# Side-chain swaps in a minibinder against a mimivirus acetyltransferase

The starting design was a 93-residue minibinder directed at the probable glucosamine 6-phosphate N-acetyltransferase of Acanthamoeba polyphaga mimivirus.

Target sequence: MQISINELNFDDDSYQYMELLKQLTYIDPSIITNEMFEKQLSIIKNNPFHKIIVAKIDGKIVGSTTVLIEPKFIHNLSSVGHIEDVVVDQNYRLHGIGKLLIVKAIDICRQERCYKIILDCSDKVCGFYCKLGFTPKEKQMALYLNGK

Starting design: GETVVNVPDIPPAVADAYEARVAEYLRQNPEITREDVRNAFDGSTPRSRAFVEAADSALREAAAEAGRTFTPEEIEIIRDDYLATLDEEPLLR

A model of the two together, with the target as the first chain:
């Protein structure tokens, strides 16, 4: 089965992307118009270090992840890569799309000369990322603001 | 730019039969804990290796019923995805 992976663009189907994201976390699409979506995507795409990656089968968006590149002064002006929002459509599980998205994210971070890549995951999927070269390091700390 | 790659093509009926066979194996082998299943990513314990062998046999049998064959590499990819989605949690929030 052939999969294409590219950055999310304005000509991509916003409805398909939003339906995929509903599988990751709560989204109320009834309050998100196409105009609001396009404005948000414009903000994101204005930053070349904020990359939304989509996987497609026959033009259908079936998976996504976000790669954030954080330029730093330390480590000789290198960067840290961050992987966020990894989701695979429930009807397309068991095809290796999750692995493919992470491998692509790693390749992007190497091209951007990141000295490390970090992400947060539950203990239940830690083994998945360990097979891809990650190691457990620190505890995630979160402070939720407004809208708890 | 665009990257194009091939991934395992598991028919929905094969995926359903695979998951059903693995669930049945776990019911018949209650000594295999959820932690043993999570350890199947690296096969670090005898119980996790037993699970890997049973899961891969389940996939081969489900595939054979549909006239399908997977390579060892495809079987590993399919198993890793199965393990990563067992608790219906997203890979990352």
């Amino acid at each position: 089965m052939q999969i294409s992976i590219n950055e999310l663009n304005f000509d991509d189907d916003s409805y398909q992307y939003m339906e995929l994201l509903k599988q990751l976390t709560y989204i109320d699409p009834s309050i998100i118009t196409n105009e609001m979506f396009e404005k948000q995507l414009s903000i994101i795409k204005n930053n070349p270090f904020h990359k939304i990656i989509v996987a497609k089968i026959d033009g259908k968006i079936v998976g996504s992840t976000t790669v954030l590149i954080e330029p730093k002064f330390i480590h000789n002006l290198s960067s840290v890569g961050h992987i966020e929002d990894v989701v695979v459509d429930q009807n397309y599980r068991l095809h290796g799309i999750g692995k493919l998205l992470i491998v692509k994210a790693i390749d992007i971070c190497r091209q951007e000369r990141c000295y490390k890549i970090i992400l947060d995951c539950s203990d239940k999927v830690c083994g998945f990322y360990c097979k891809l070269g990650f190691t457990p390091k620190e505890k995630q700390m979160a402070l939720y603001l407004n809208g708890k | 730019g665009e990257t194009v790659v091939n991934v395992p093509d598991i028919p929905p009926a094969v995926a359903d039969a695979y998951e059903a066979r693995v669930a049945e194996y776990l019911r018949q082998n209650p000594e295999i804990t959820r932690e043993d299943v999570r350890n199947a990513f690296d096969g670090s314990t005898p119980r996790s290796r037993a699970f890997v062998e049973a899961a891969d046999s389940a996939l081969r049998e489900a595939a054979a019923e549909a006239g399908r064959t997977f390579t060892p590499e495809e079987i590993e990819i399919i198993r890793d995805d199965y393990l990563a989605t067992l608790d219906e949690e997203p890979l990352l929030r």

The binder's first strand paired with the target's N-terminal strand. Its Ile10, Tyr18, Ile78 and Asp81 gathered around the target's Leu94 loop, while its Phe41 lay against a target helix bearing Gly127, Phe128 and Lys131.

All structures and outcomes here came from prediction, not experiment. Every swap was made in the binder, and each mutant was compared with the reference, the best design up to that point.

## The helical face and the paired strand

The mutant combining phenylalanine 41 to serine, alanine 84 to arginine and leucine 91 to alanine was predicted to perform far worse than the reference. The binder shifted, and Ser41 touched only the target's Lys131, leaving Gly127 and Phe128. Arg84 still met the target's Phe128, while Ala91 lost a marginal contact. No single swap could be blamed.

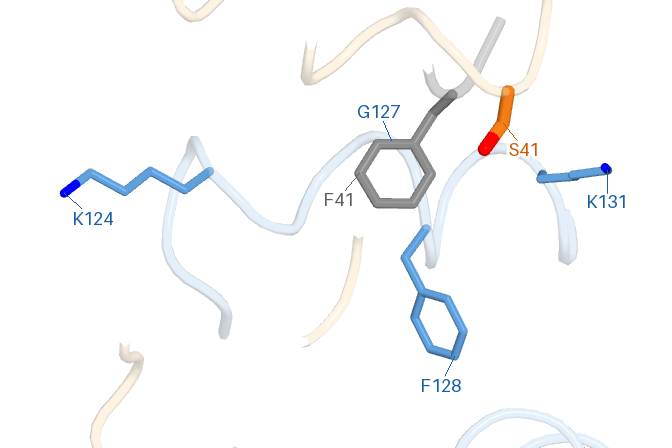
Phenylalanine 41 to serine near target Gly127, Phe128 and Lys131, with the old side chain gray, the new one orange and target residues blue. These views use one predicted model apiece and draw its polar contacts as dashes; the text follows the consensus of the predictions, so the two can differ.

According to the model, valine 5 to tyrosine, proline 8 to aspartate and phenylalanine 41 to aspartate together sharply decreased binding. No reliable placement emerged. Val5 had paired with the target's Ile3 and touched Leu100, and Pro8 had hydrogen-bonded to its His95, so several contact sites were altered at once.

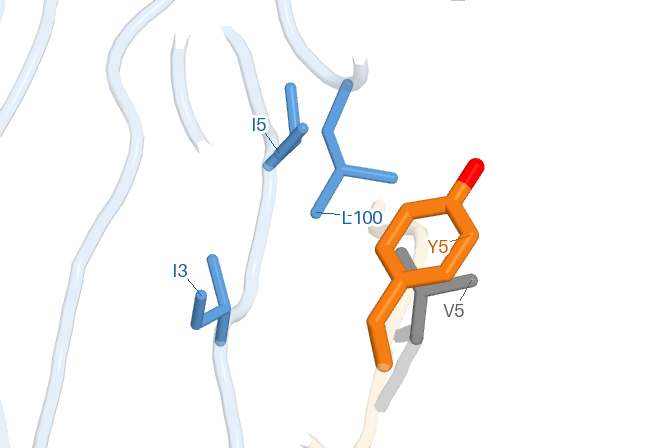
Valine 5 to tyrosine beside target Ile3, Ile5 and Leu100.

## The Leu94 loop and its surroundings

Once isoleucine 10 to valine, phenylalanine 41 to leucine and aspartate 81 to leucine were introduced, the predicted interaction was severely undermined. The binder's position became uncertain. Ile10 had rested on the target's Leu94 and His95, and Asp81 had hydrogen-bonded to the backbone of Leu94, His95 and Gly96.

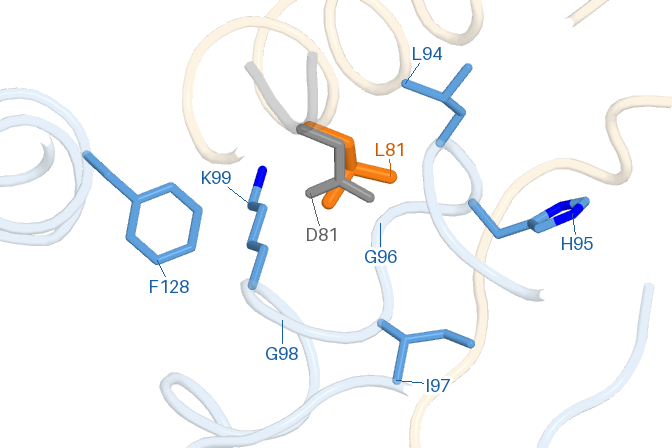
Aspartate 81 to leucine, overlaid on the earlier pose, at the target's Leu94–Lys99 segment.

Alone, aspartate 81 to leucine was also predicted to perform far worse than the reference. Again the model could not place the binder with confidence. Leucine is close to aspartate in size, but its side chain cannot form hydrogen bonds, suggesting that the target loop needed a polar partner.

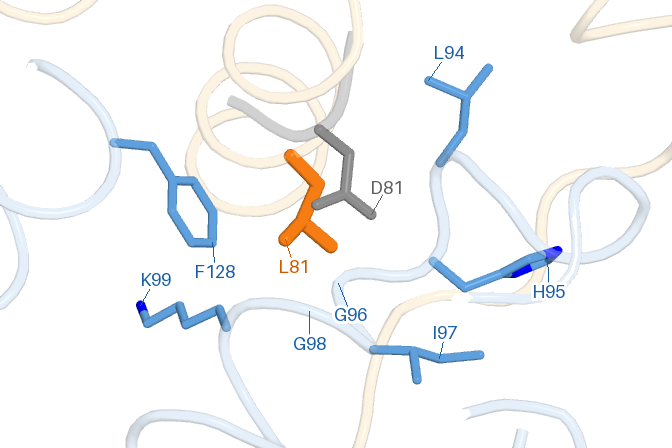
Aspartate 81 to leucine, overlaid on the earlier pose, near target Leu94, His95 and Gly96.

In the model, tyrosine 18 to asparagine, glutamate 76 to alanine and leucine 92 to histidine greatly decreased binding. No dependable complex remained to inspect. The original residues had respectively packed against the target's Leu94, formed a salt bridge with Lys131 and touched Val86; any of these could have mattered.

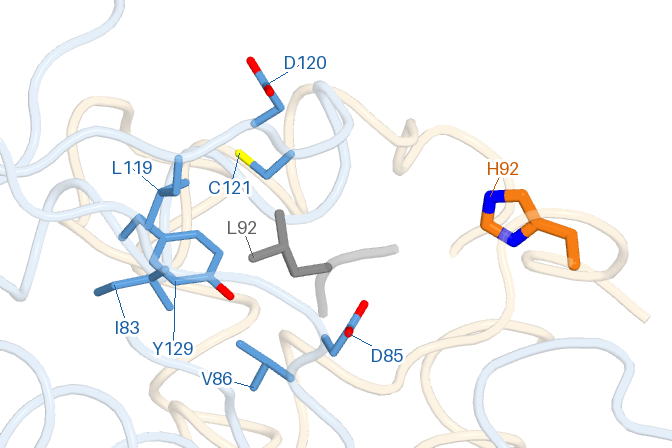
Leucine 92 to histidine, overlaid on the earlier pose, near target Ile83, Asp85 and Val86.

## The Lys124–Lys131 face

With phenylalanine 41 to glutamine as the only swap, the predicted interaction was weakened. Gln41 reached the target's Lys131 but not Gly127 or Phe128, and the binder's Glu76 salt bridge and Pro8 hydrogen bond disappeared. A flat, nonpolar ring probably suited the surface left open by the target's glycine better than a flexible amide did.

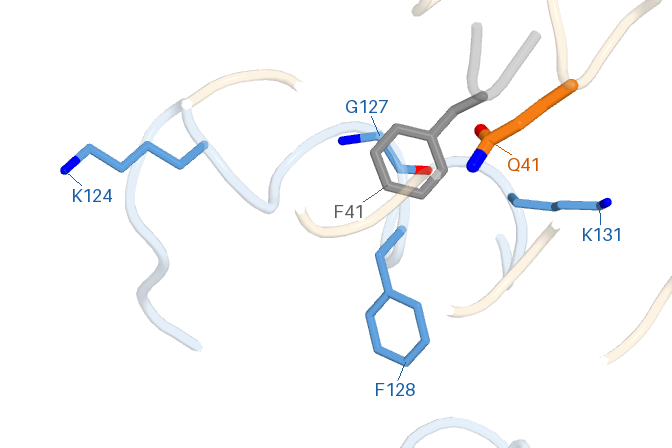
Phenylalanine 41 to glutamine beside target Gly127, Phe128 and Lys131.

The mutant with phenylalanine 41 to tyrosine, isoleucine 78 to leucine and aspartate 80 to serine was predicted to fall far below the reference. Its placement was unreliable. Ser80 could not reproduce the salt bridge to the target's Lys131, although the added hydroxyl at binder position 41 or altered packing against the target's Leu94 could also have contributed.

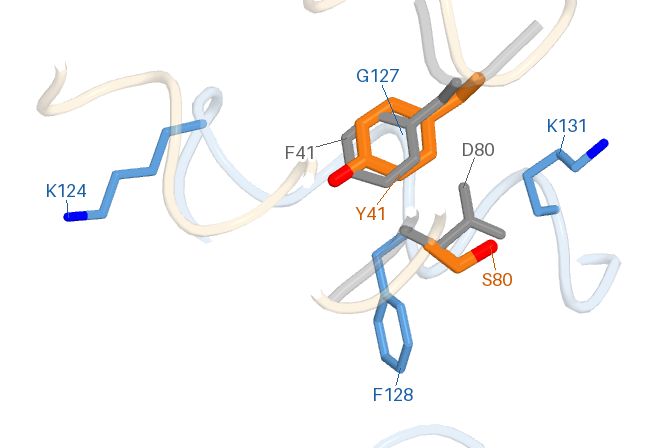
Phenylalanine 41 to tyrosine and aspartate 80 to serine near target Phe128 and Lys131.

According to the model, arginine 34 to aspartate, alanine 84 to serine and aspartate 87 to leucine increased binding. Leu87 made a new contact with the target's Lys124, plausibly along its hydrocarbon stem. Ser84 left the target's Phe128 and only grazed Val125, while neither residue at binder position 34 made a consistent contact. The gain could not be apportioned, and all three swaps entered the reference.

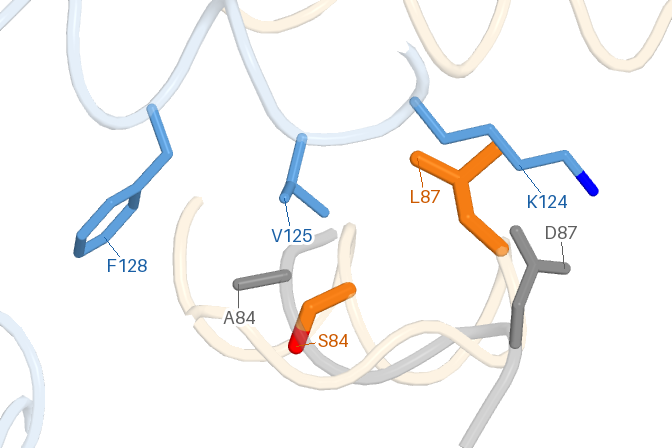
Alanine 84 to serine and aspartate 87 to leucine near target Lys124, Val125 and Phe128.

## The target loop and neighboring strand

Once aspartate 81 to threonine was made, the predicted interaction was badly undermined. Thr81 still touched the target's Leu94 but formed none of the hydrogen bonds to the loop backbone. Polarity alone thus seemed insufficient; the carboxylate's charge and reach probably mattered.

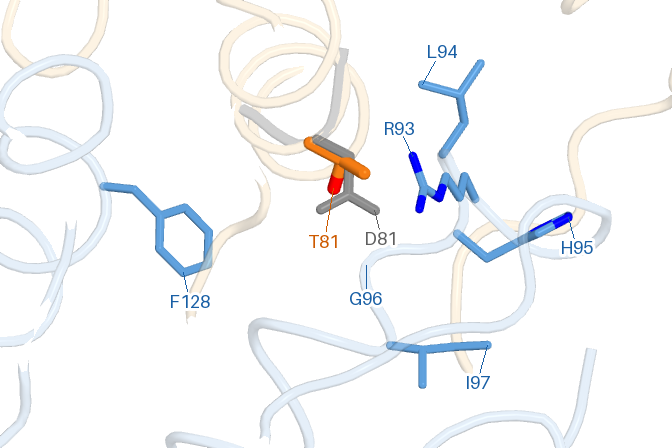
Aspartate 81 to threonine beside target Leu94, His95 and Gly96.

The combination of valine 7 to phenylalanine, phenylalanine 41 to serine and alanine 66 to arginine was predicted to perform far worse than the reference. The model settled on no convincing arrangement. A ring may have crowded Val7's place among the target's Met1, Ile3 and His95, but Phe41 was removed too. Ala66 had made no regular contact.

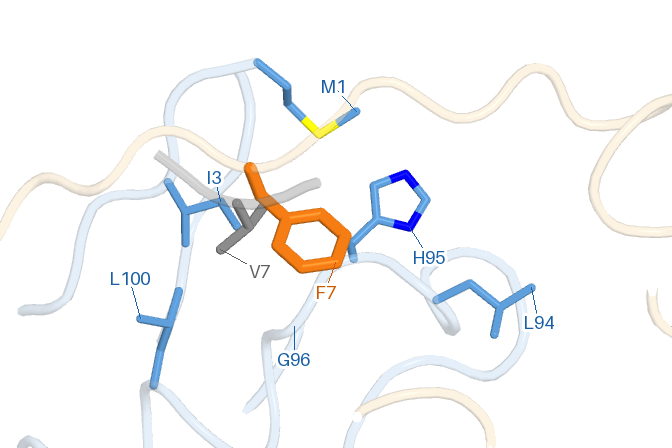
Valine 7 to phenylalanine among target Met1, Ile3 and His95.

## Lys124 and the periphery

In the model, arginine 38 to serine increased binding. Arginine had merely packed against the target's Lys124, whereas serine kept that contact and hydrogen-bonded to the lysine's backbone. Removing a positive charge beside the lysine may also have helped. This mutant became the reference.

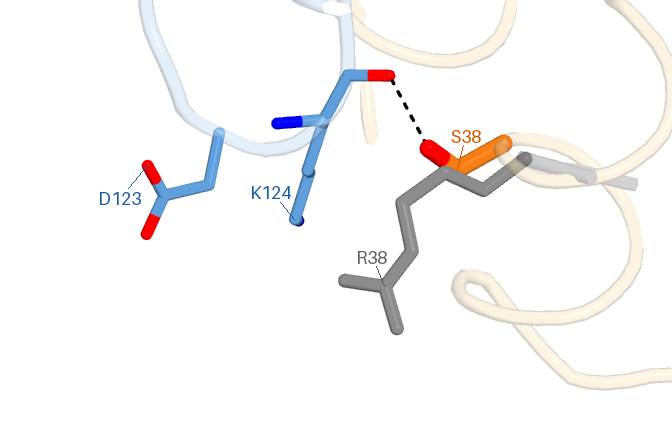
Arginine 38 to serine beside target Asp123 and Lys124.

After arginine 68 to lysine, the predicted interaction was preserved. Neither side chain engaged the target consistently, and the charge was unchanged. The swap was not kept.

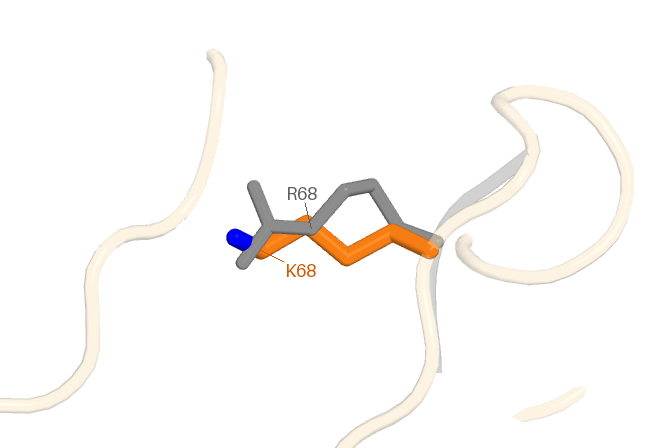
Arginine 68 to lysine, with no target residue close enough to draw.

The glutamate 2 to glutamine mutant was predicted to perform on par with the reference. Gln2 added a hydrogen bond to the target's Ser4, while the binder's Val4 lost contact with that serine. With no net benefit, Glu2 stayed.

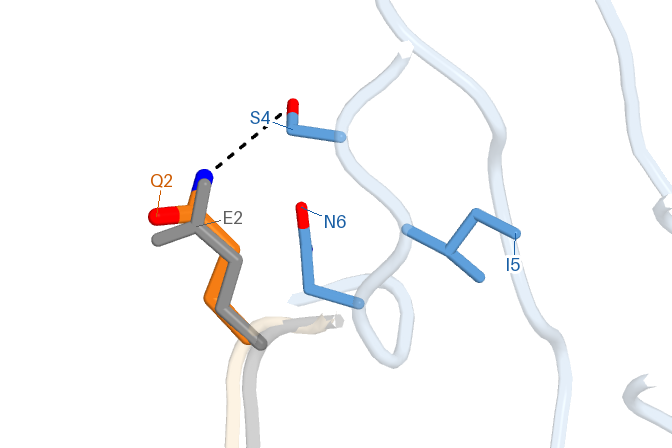
Glutamate 2 to glutamine near target Ser4, Ile5 and Asn6.

According to the model, phenylalanine 70 to tyrosine left binding essentially unaffected. Both rings lay in a binder loop away from the target, so the hydroxyl gained no partner there. The reference was unchanged.

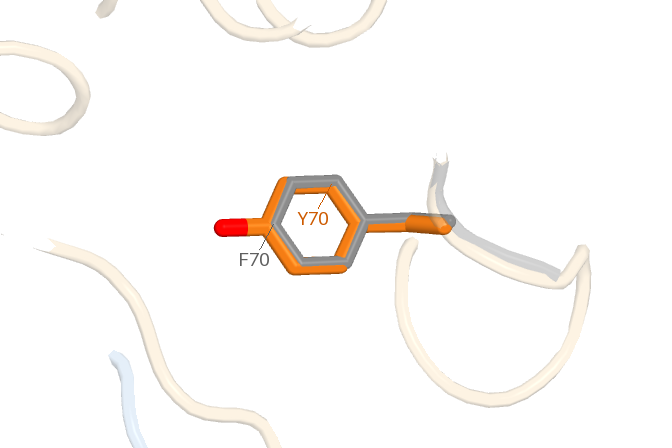
Phenylalanine 70 to tyrosine, with no target residue near enough to show.

## The strand edge, loop and helix

Once aspartate 9 to asparagine was made, the predicted interaction remained about as before. Both residues rested against the target's Met1, a contact that apparently needed no charge. Asp9 was retained.

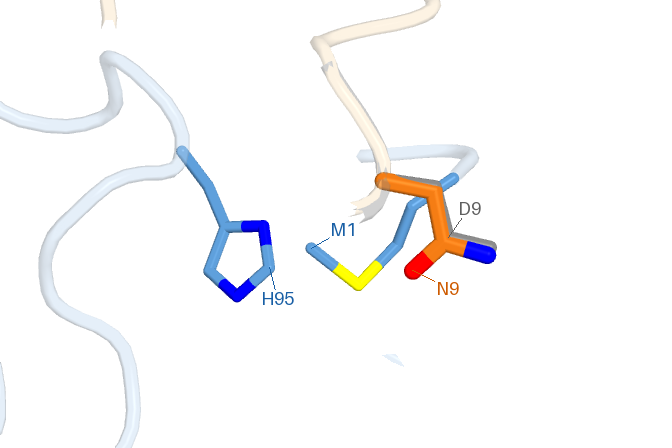
Aspartate 9 to asparagine near target Met1 and His95.

The aspartate 81 to methionine mutant was predicted to perform far worse than the reference. Met81 packed against the target's Leu94, Gly96 and Phe128 but lost the hydrogen bonds to the loop, and the binder's Ile78 came away from Leu94. Extra nonpolar contact apparently could not replace the carboxylate.

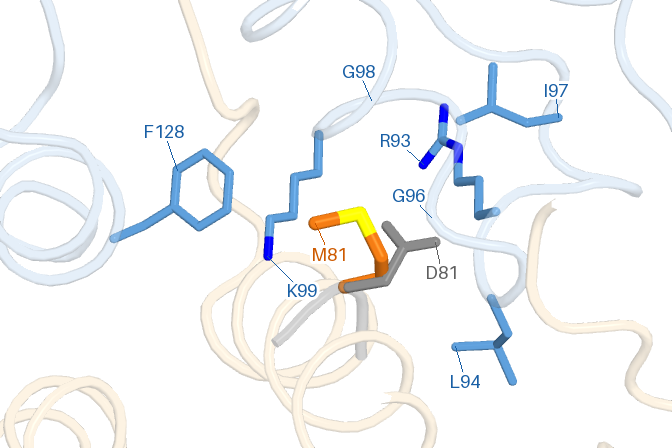
Aspartate 81 to methionine among target Leu94, Gly96 and Phe128.

In the model, alanine 15 to glycine left binding much the same. Either residue only brushed the target's Leu94, so the methyl group probably contributed little. The swap was not carried forward.

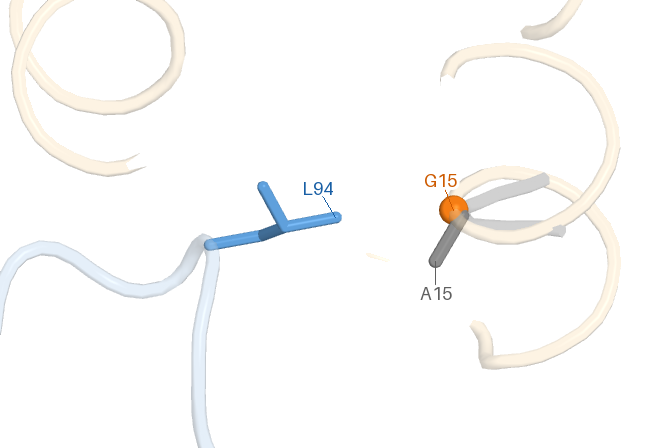
Alanine 15 to glycine near target Leu94.

With glycine 1 to proline, aspartate 34 to asparagine and phenylalanine 41 to tryptophan, the predicted interaction was greatly weakened. Pro1 stayed marginal, while Asn34 lost a salt bridge that Asp34 made with the target's Lys124 in the current reference. Trp41 left the target's Lys131 and hydrogen-bonded to the Lys124 backbone, and the binder's Ser38 lost its bond there. Either the missing charge or the larger ring could have been responsible.

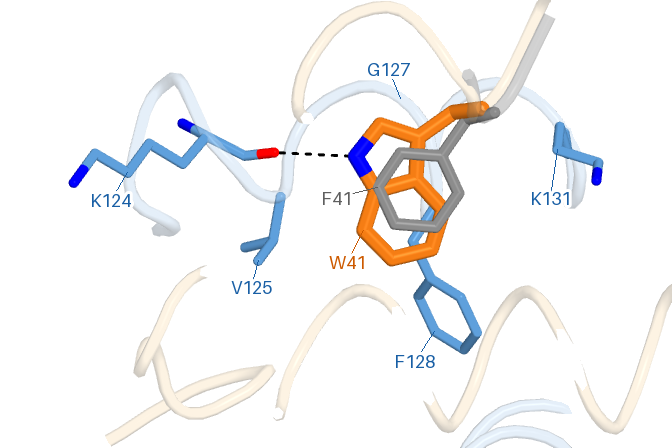
Phenylalanine 41 to tryptophan near target Lys124, Val125, Gly127 and Phe128.

## The overall interface

The best design carried arginine 34 to aspartate, arginine 38 to serine, alanine 84 to serine and aspartate 87 to leucine. It was predicted to bind better than the starting design, with a confidently modelled interface.

Final design: GETVVNVPDIPPAVADAYEARVAEYLRQNPEITDEDVSNAFDGSTPRSRAFVEAADSALREAAAEAGRTFTPEEIEIIRDDYLSTLLEEPLLR

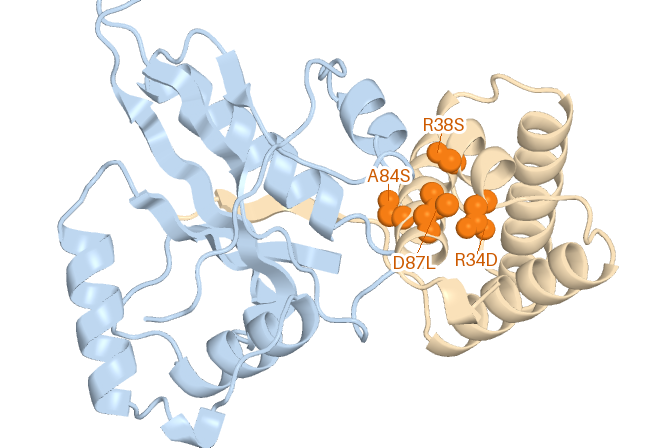
The final complex, with the target pale blue, the binder pale orange and side chains differing from the start as orange spheres.

The predictions most clearly favored aspartate at binder position 81, hydrogen-bonded to the target's Leu94–Gly96 backbone; leucine, threonine and methionine were each very costly. They also favored phenylalanine at binder position 41 over the target's Gly127 and Phe128. Every mutant replacing it fared worse, although only glutamine was tested alone.

Beside the target's Lys124, the model preferred a small, hydrogen-bonding serine to arginine at binder position 38, with acidic Asp34 and nonpolar Leu87 as plausible support. The best design also retained strand pairing through its Thr3, Val5 and Val7, nonpolar packing around the target's Leu94, and salt bridges from its Glu76 and Asp80 to the target's Lys131, though none was tested in isolation. Conservative peripheral swaps made little difference. Overall, the predictions favored keeping Asp81 and Phe41 and avoiding positive charge next to the target's Lys124.